Scientist: The target is a dynein light chain from octopus. Where does the binder sit?

Colleague: On a helix spanning roughly residues 32 to 45, a neighboring strand, and the loop leading into that strand. All structures here are modeled, so every effect on binding is a prediction, not a measurement.

Scientist: The target's sequence is: MAEPTEKKEAEQKAALPGYALVKYSDMVPEMKTETLELVIVACEKFVDNNELAARSIKEAMDKKFKGRWHVVVGEGFGFEITYELHKLLYLFFGGNLAILIWNM

The starting nanobody, numbered sequentially rather than by an antibody scheme, is: QVQLQESGGGLVQAGDSLRLSCTTSGSTFSSYLFGWFRQAPGEEREFGASIGITGRTYYADSVKGRFTISRDNAKNTVYLQMNSLKAEDTAVYYCAAQLAWASPGDERWAYWGQGTQVTVSS

In silico complex, binder last:
């Protein structure tokens, strides 16, 4: 049985390795799930190397979903882009690491 | 959406080992982070260990080096191997789950098992 997240702060503060907090996505559910899994894998593999994480994600996306995918990985950026409908994912991993993925 | 059931608790002597299991049903196991928490009588529930979808693990200082969390995606099961048990490890142990991604406002540890008692006699 699920309970509300209003439980004690100790449970809410439990140490947890990085998870993805999705800020926005219009991807269909299957694509979103597959993309999120490969993002988490890349970010855990390439800790402290945002360029390699981004390259890994782009290569996996280009292979799996075909097309021209673009990836930014970093901290403290804003963005404004034109993207193909249903091909955008914006998330934070582990707190401050932002990942932006789109097709165009 | 996910149901969790712990097993493997019991009474052991200090210095012994014990392995807890947490079986899941419902949603896709491979998309979830899992954690083991424990609660001694009269105390707040505390974090023990967690494991991510890639197998990366984290441990509270009080159990680091003695406890090992693992997951078997084929069996939809999470394990906690507890070695060198101490009287201070006596508690109800809970398995918890969280989807590896979330939207703002989502509950962190949304799913909990019923708990299994571990008692370590000195």
């Amino acid at each position: 049985m699920a309970e509300p997240t209003e439980k004690k702060e100790a449970e809410q503060k439990a140490a947890l390795p990085g998870y993805a907090l999705v800020k926005y996505s219009d991807m269909v559910p299957e694509m979103k799930t597959e993309t999120l899994e490969l993002v988490i894998v890349a970010c855990e593999k390439f800790v402290d190397n945002n360029e390699l994480a981004a390259r890994s994600i782009k290569e996996a996306m280009d292979k799996k979903f075909k097309g021209r995918w673009h990836v930014v990985v970093g901290e403290g950026f804003g963005f404004e882009i034109t993207y193909e409908l249903h091909k955008l994912l914006y998330l934070f991993f582990g707190g401050n690491l932002a990942i932006l993925i789109w097709n165009m | 959406q996910v149901q969790l059931q712990e097993s493997g608790g019991g009474l052991v002597q200090a210095g012994d080992s014990l392995r807890l299991s947490c079986t899941t049903s419902g949603s896709t196991f491979s998309s979830y982070l899992f954690g083991w928490f424990r609660q001694a009588p009269g105390e707040e529930r505390e974090f023990g260990a967690s494991i991510g979808i890639t197998g990366r693990t984290y441990y509270a200082d009080s159990v680091k080096g003695r406890f090992t969390i693992s997951r078997d995606n084929a069996k939809n099961t999470v394990y906690l191997q507890m070695n060198s048990l101490k009287a201070e490890d006596t508690a109800v142990y809970y398995c918890a789950a969280q989807l590896a991604w979330a939207s703002p406002g989502d509950e962190r540890w949304a799913y909990w098992g019923q708990g299994t008692q571990v008692t370590v006699s000195s």

Each variant is compared with the template, the best design so far. What does Glu107Ser in CDR3 do?

Colleague: Predicted binding is about the same. Neither side chain holds a steady target contact, which may explain the indifference.

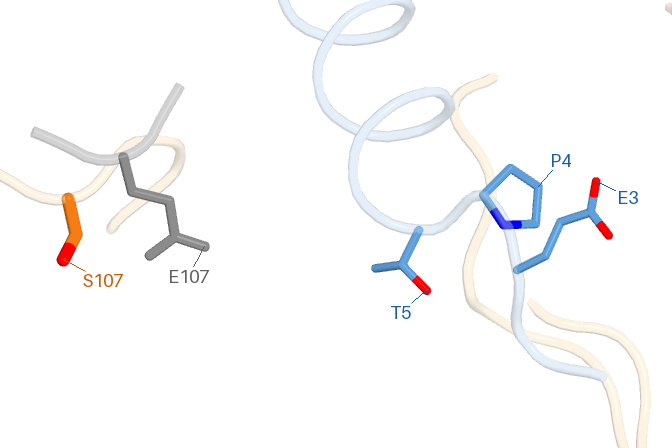
Glu107Ser with target Glu3, Pro4 and Thr5; close-ups show old side chains in gray, new ones in orange and target residues in blue. Each close-up shows one of several predicted models, with close polar atoms joined by dashes; the text follows the consensus of the predictions, so the two can differ.

Scientist: And Tyr58Asn in CDR2?

Colleague: The prediction hardly moves. The ring packs on target Pro17, whereas asparagine hydrogen-bonds to the backbone of target Ala14, apparently an even trade.

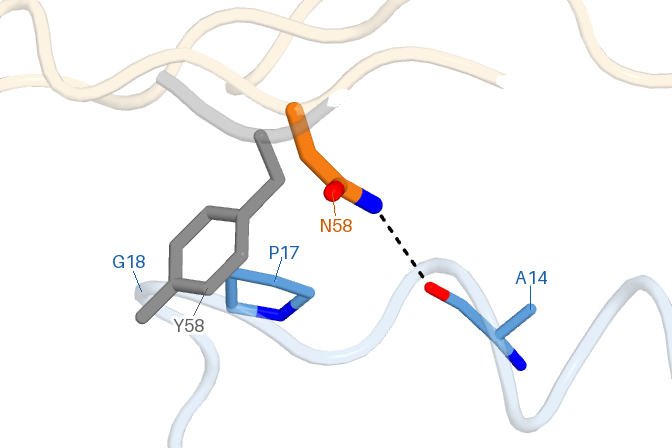
Tyr58Asn with target Ala14, Pro17 and Gly18.

Scientist: What about Asp106Tyr in CDR3?

Colleague: That gives a predicted loss. Neither residue steadily touches the target. Elsewhere, the binder gains contacts with the target's loop and sheds some with its helix, but the cause is unclear.

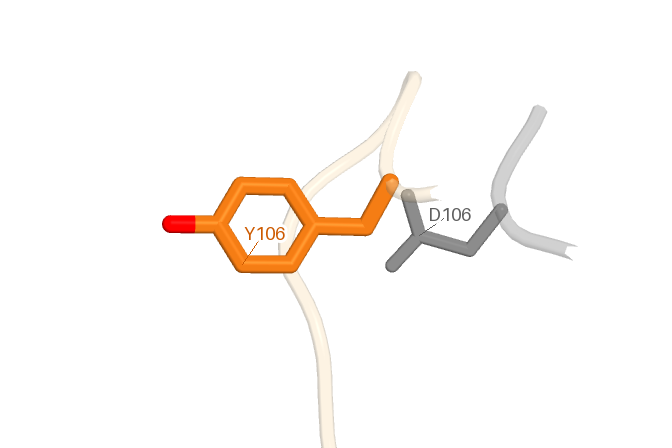
Asp106Tyr, with no target residue close enough to draw.

Scientist: Suppose Ser31Asp in CDR1 comes with Ile53Thr in CDR2.

Colleague: Predicted binding stays level. Position 31 swaps a hydrogen bond to target Glu37 for a like charge beside it. Threonine only grazes target Ile40, where isoleucine rests on both Glu37 and Ile40. Binder Trp101 now reaches Ile40, perhaps compensating.

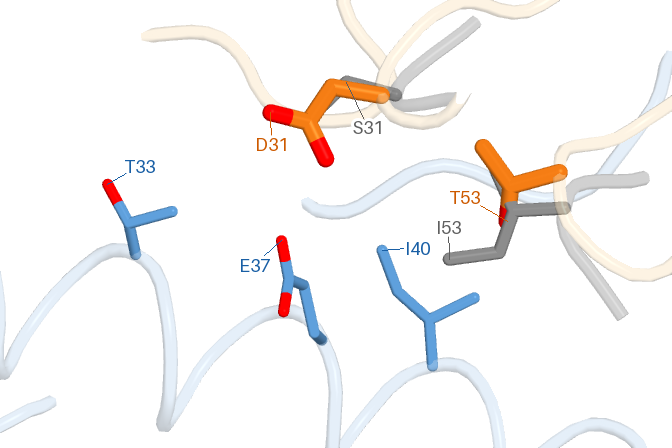
Ser31Asp and Ile53Thr with target Thr33, Glu37 and Ile40.

Scientist: How does Glu107Met fare?

Colleague: It is neutral in the prediction. Methionine, like glutamate and serine, finds no lasting partner. The starting design remains the template.

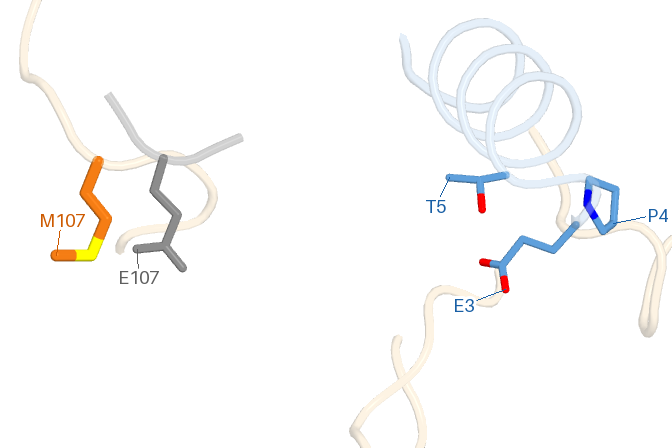
Glu107Met with target Glu3, Pro4 and Thr5.

Scientist: And Trp109Glu in CDR3?

Colleague: A predicted gain, and it becomes the template. Tryptophan only brushes target Glu11, and glutamate makes no steady contact, but the pose shifts. Binder Phe37 meets target Leu16, while binder Ile53 leaves target Glu37, packs on Val41 and makes a backbone hydrogen bond to Glu44. The benefit probably comes from this reseating.

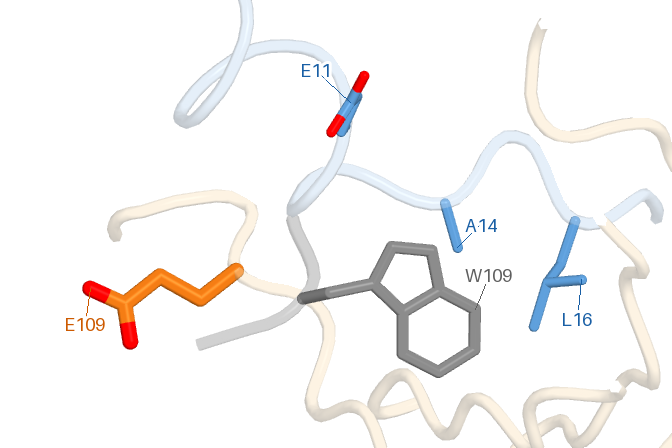
Trp109Glu with target Glu11, Ala14 and Leu16.

Scientist: What happens with Leu33Met in CDR1?

Colleague: The outcome is a predicted loss. Methionine keeps leucine's contacts with target Leu16 and Tyr19 and adds Gly18, yet binder Gln98 and Ala102 come off Tyr19. The longer chain may disturb its neighbors' packing.

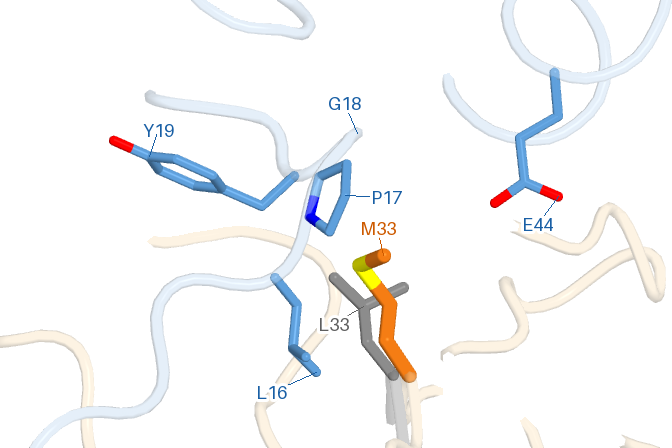
Leu33Met with target Leu16, Pro17, Gly18, Tyr19 and Glu44.

Scientist: Consider Gly52Lys in CDR2 with Ala102Val in CDR3.

Colleague: Together they bring a predicted loss. Glycine scarcely touches target Glu44, while lysine forms a salt bridge with it. Valine keeps alanine's backbone bonds to the strand and packs on target Leu21 instead of Tyr19. However, the pose shifts, and binder Ile53 and Thr54 lose their backbone hydrogen bonds to Glu44. Neither mutation can be blamed alone.

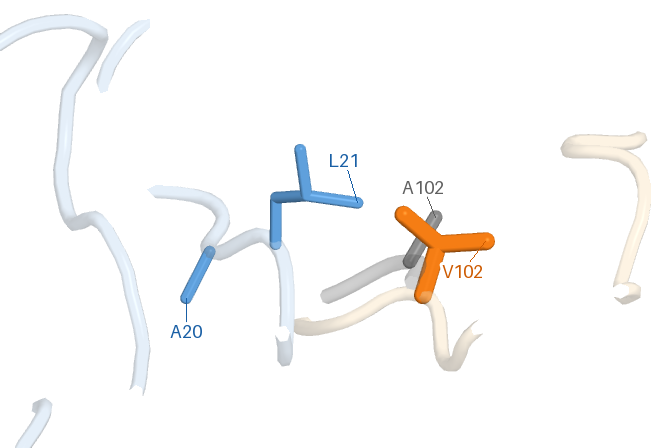
Ala102Val with target Ala20 and Leu21, the old binder laid onto the new pose.

Scientist: And Gly52Asp by itself?

Colleague: A large loss is predicted. Aspartate puts a negative charge beside target Glu44, and the same backbone bonds disappear. Repulsion probably compounds the cost of adding a side chain where glycine has none.

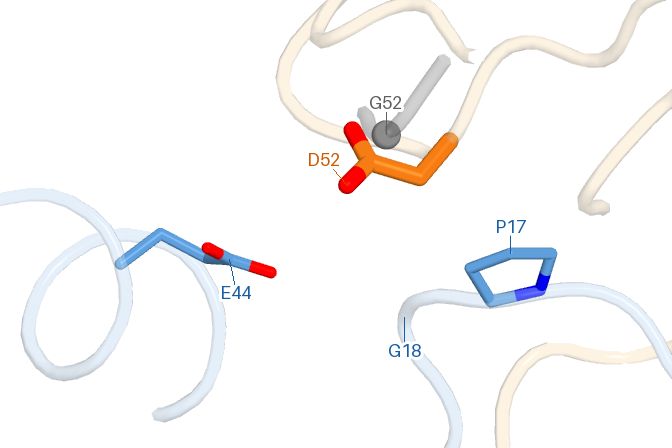
Gly52Asp with target Pro17, Gly18 and Glu44.

Scientist: What does Leu33Val do?

Colleague: It causes a large predicted loss. Valine still touches target Leu16 but seems too short for Tyr19. Binder Gln98 also leaves that ring, and binder Ile53 loses its hold on target Val41 and Glu44.

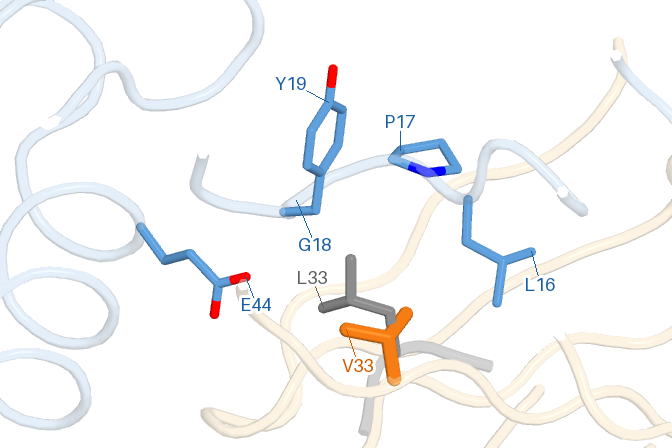
Leu33Val with target Leu16, Pro17, Gly18, Tyr19 and Glu44.

Scientist: How about Gly52Leu with Gly55Glu, both in CDR2?

Colleague: The pair shows a predicted loss. Leucine packs on target Pro17, Gly18 and Glu44, while glutamate gives up glycine's faint touch on Glu44. Binder Ile53 again loses its backbone bond there. Although the two mutations aren't separated, that bond vanishes with every replacement of Gly52, suggesting that bulk obstructs the loop's approach.

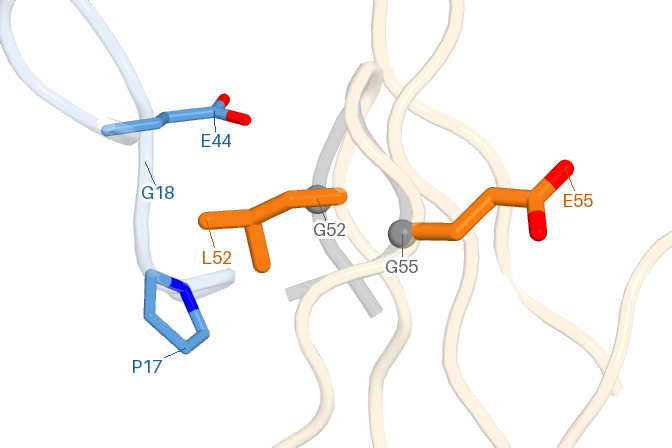
Gly52Leu and Gly55Glu with target Pro17, Gly18 and Glu44.

Scientist: And Gln98Phe in CDR3?

Colleague: Here the predicted loss is large. Glutamine hydrogen-bonds to the backbone of target Ala14 and packs on Tyr19. Phenylalanine cannot make that bond and lies against target Lys13 and Leu16 instead. Binder Phe37 also loses the target's loop, so the ring may be displacing that segment.

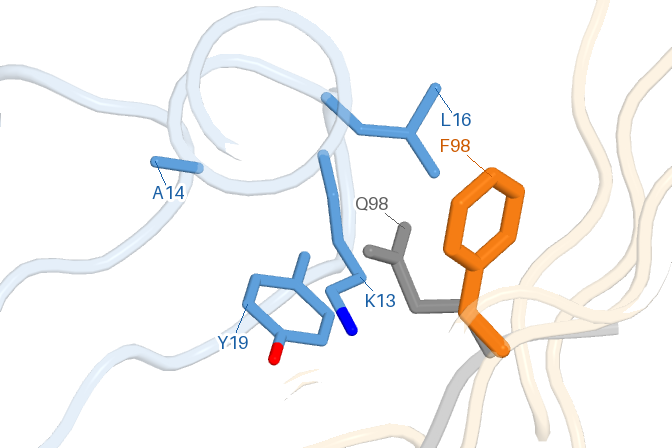
Gln98Phe with target Lys13, Ala14, Leu16 and Tyr19.

Scientist: What if Leu33Val is combined with Ser103Gly in CDR3?

Colleague: That amounts to a large predicted loss. Valine again misses target Tyr19. Glycine gives up serine's hydrogen bond to target Lys32 and merely skims Leu21 and Val22. Since Leu33Val alone is already so costly, the serine's contribution is uncertain.

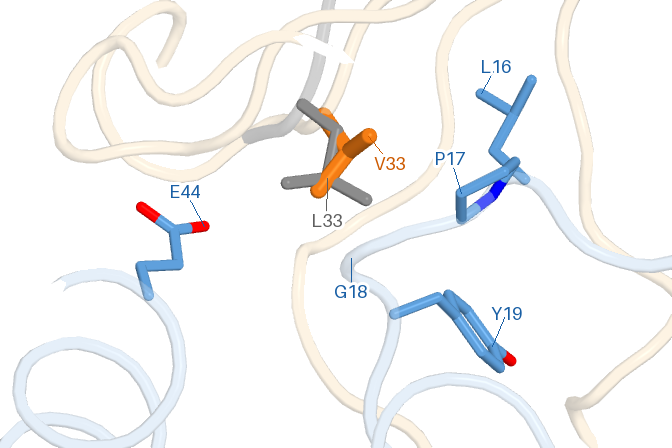
Leu33Val with target Leu16, Pro17, Gly18, Tyr19 and Glu44.

Scientist: How does Arg108Leu in CDR3 compare?

Colleague: It yields a predicted gain and joins Trp109Glu in the template. Arginine packs on target Tyr19, and leucine touches both Tyr19 and Ala15. A compact, uncharged side chain plausibly suits this nonpolar patch, even though binder Gln98 and Ala102 lose contact with the tyrosine.

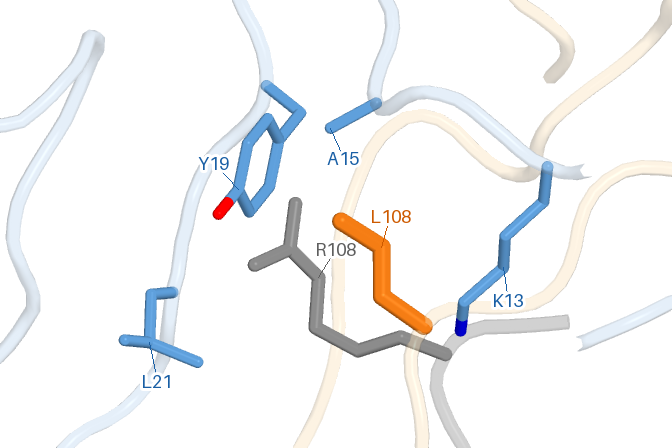
Arg108Leu with target Lys13, Ala15, Tyr19 and Leu21.

Scientist: And Arg56Tyr in CDR2?

Colleague: No real change is predicted, so arginine stays. Both residues pack on target Glu44 and Val47, suggesting that the positive charge is dispensable.

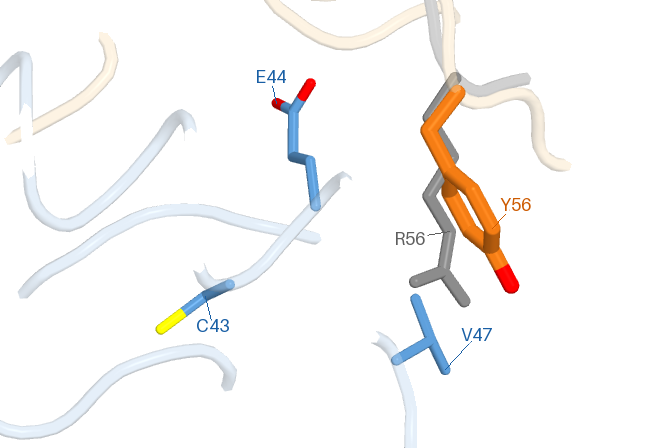
Arg56Tyr with target Cys43, Glu44 and Val47.

Scientist: What about Leu33Pro?

Colleague: The models predict a large loss. Proline loses target Tyr19 and hardly reaches Leu16. The pose shifts, and binder Trp101 comes off target Glu37. Like valine, proline probably leaves the space underfilled, and it may also strain the backbone.

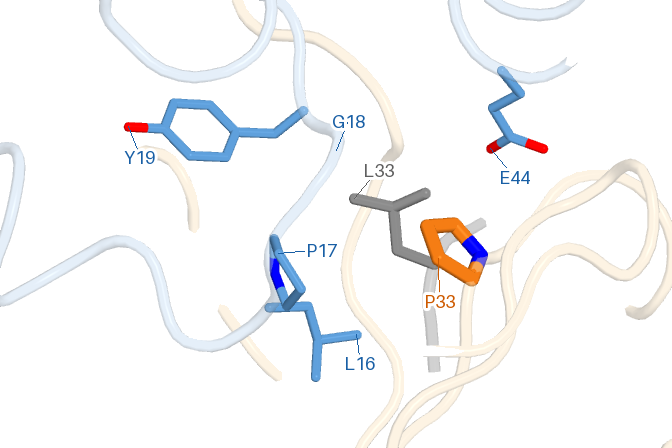
Leu33Pro with target Leu16, Pro17, Gly18, Tyr19 and Glu44.

Scientist: And Thr54Ser in CDR2 together with Ala102Val?

Colleague: They give a predicted gain, and both enter the template. Serine retains threonine's packing on target Val41 and Glu44 and its hydrogen bonds to Glu44, while adding contact with Lys45. Valine preserves the backbone bonds to target Ala20 and Val22 and adds packing on Tyr19 and Leu21, as might suit a branched residue beside a strand. The credit cannot be divided between them.

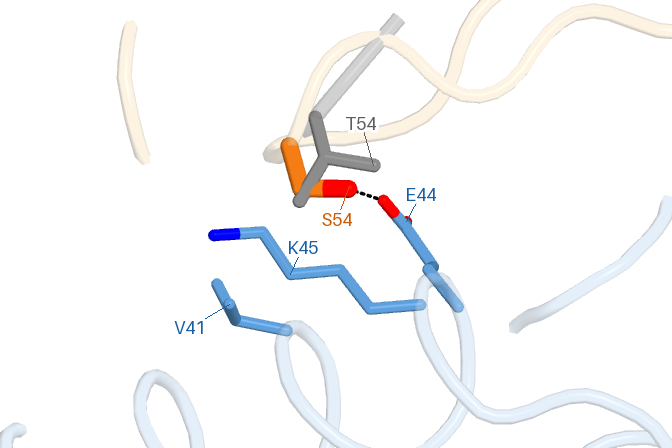
Thr54Ser with target Val41, Glu44 and Lys45.

Scientist: Which design is best overall?

Colleague: The one carrying Thr54Ser, Ala102Val, Arg108Leu and Trp109Glu. It shows a large predicted gain over the start, with a confidently modeled interface.

Its sequence is: QVQLQESGGGLVQAGDSLRLSCTTSGSTFSSYLFGWFRQAPGEEREFGASIGISGRTYYADSVKGRFTISRDNAKNTVYLQMNSLKAEDTAVYYCAAQLAWVSPGDELEAYWGQGTQVTVSS

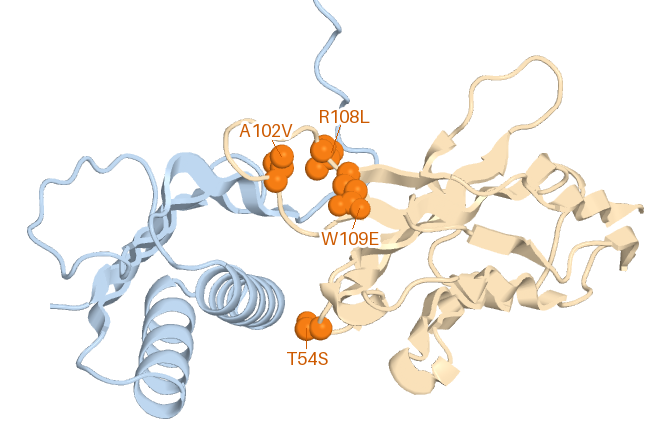
The whole final complex, with the target in pale blue, the binder in pale orange and side chains differing from the start as orange spheres.

Scientist: So what does this target want from a binder?

Colleague: The predictions favor a CDR3 that pairs with the target's strand, through the backbone of binder Ala100 and Val102, while binder Trp101 lies against target Ala20, Thr33, Leu36 and Glu37. That tryptophan is never varied, so its importance is inferred from contacts.

Around target Leu16 and Tyr19, they favor well-fitted nonpolar side chains, especially leucine at binder positions 33 and 108. Binder Gln98 supplies hydrogen bonding to the loop's backbone. At the helix, they favor glycine at binder position 52 and a small hydroxyl residue at 54, apparently letting CDR2 bond closely to target Glu44. Binder position 109 does better with glutamate than tryptophan, probably indirectly, while 56, 58 and 107 tolerate the alternatives tried.

The changes to avoid are shortening or lengthening binder Leu33, putting phenylalanine at 98 or tyrosine at 106, and adding a side chain at 52, above all an acidic one facing target Glu44.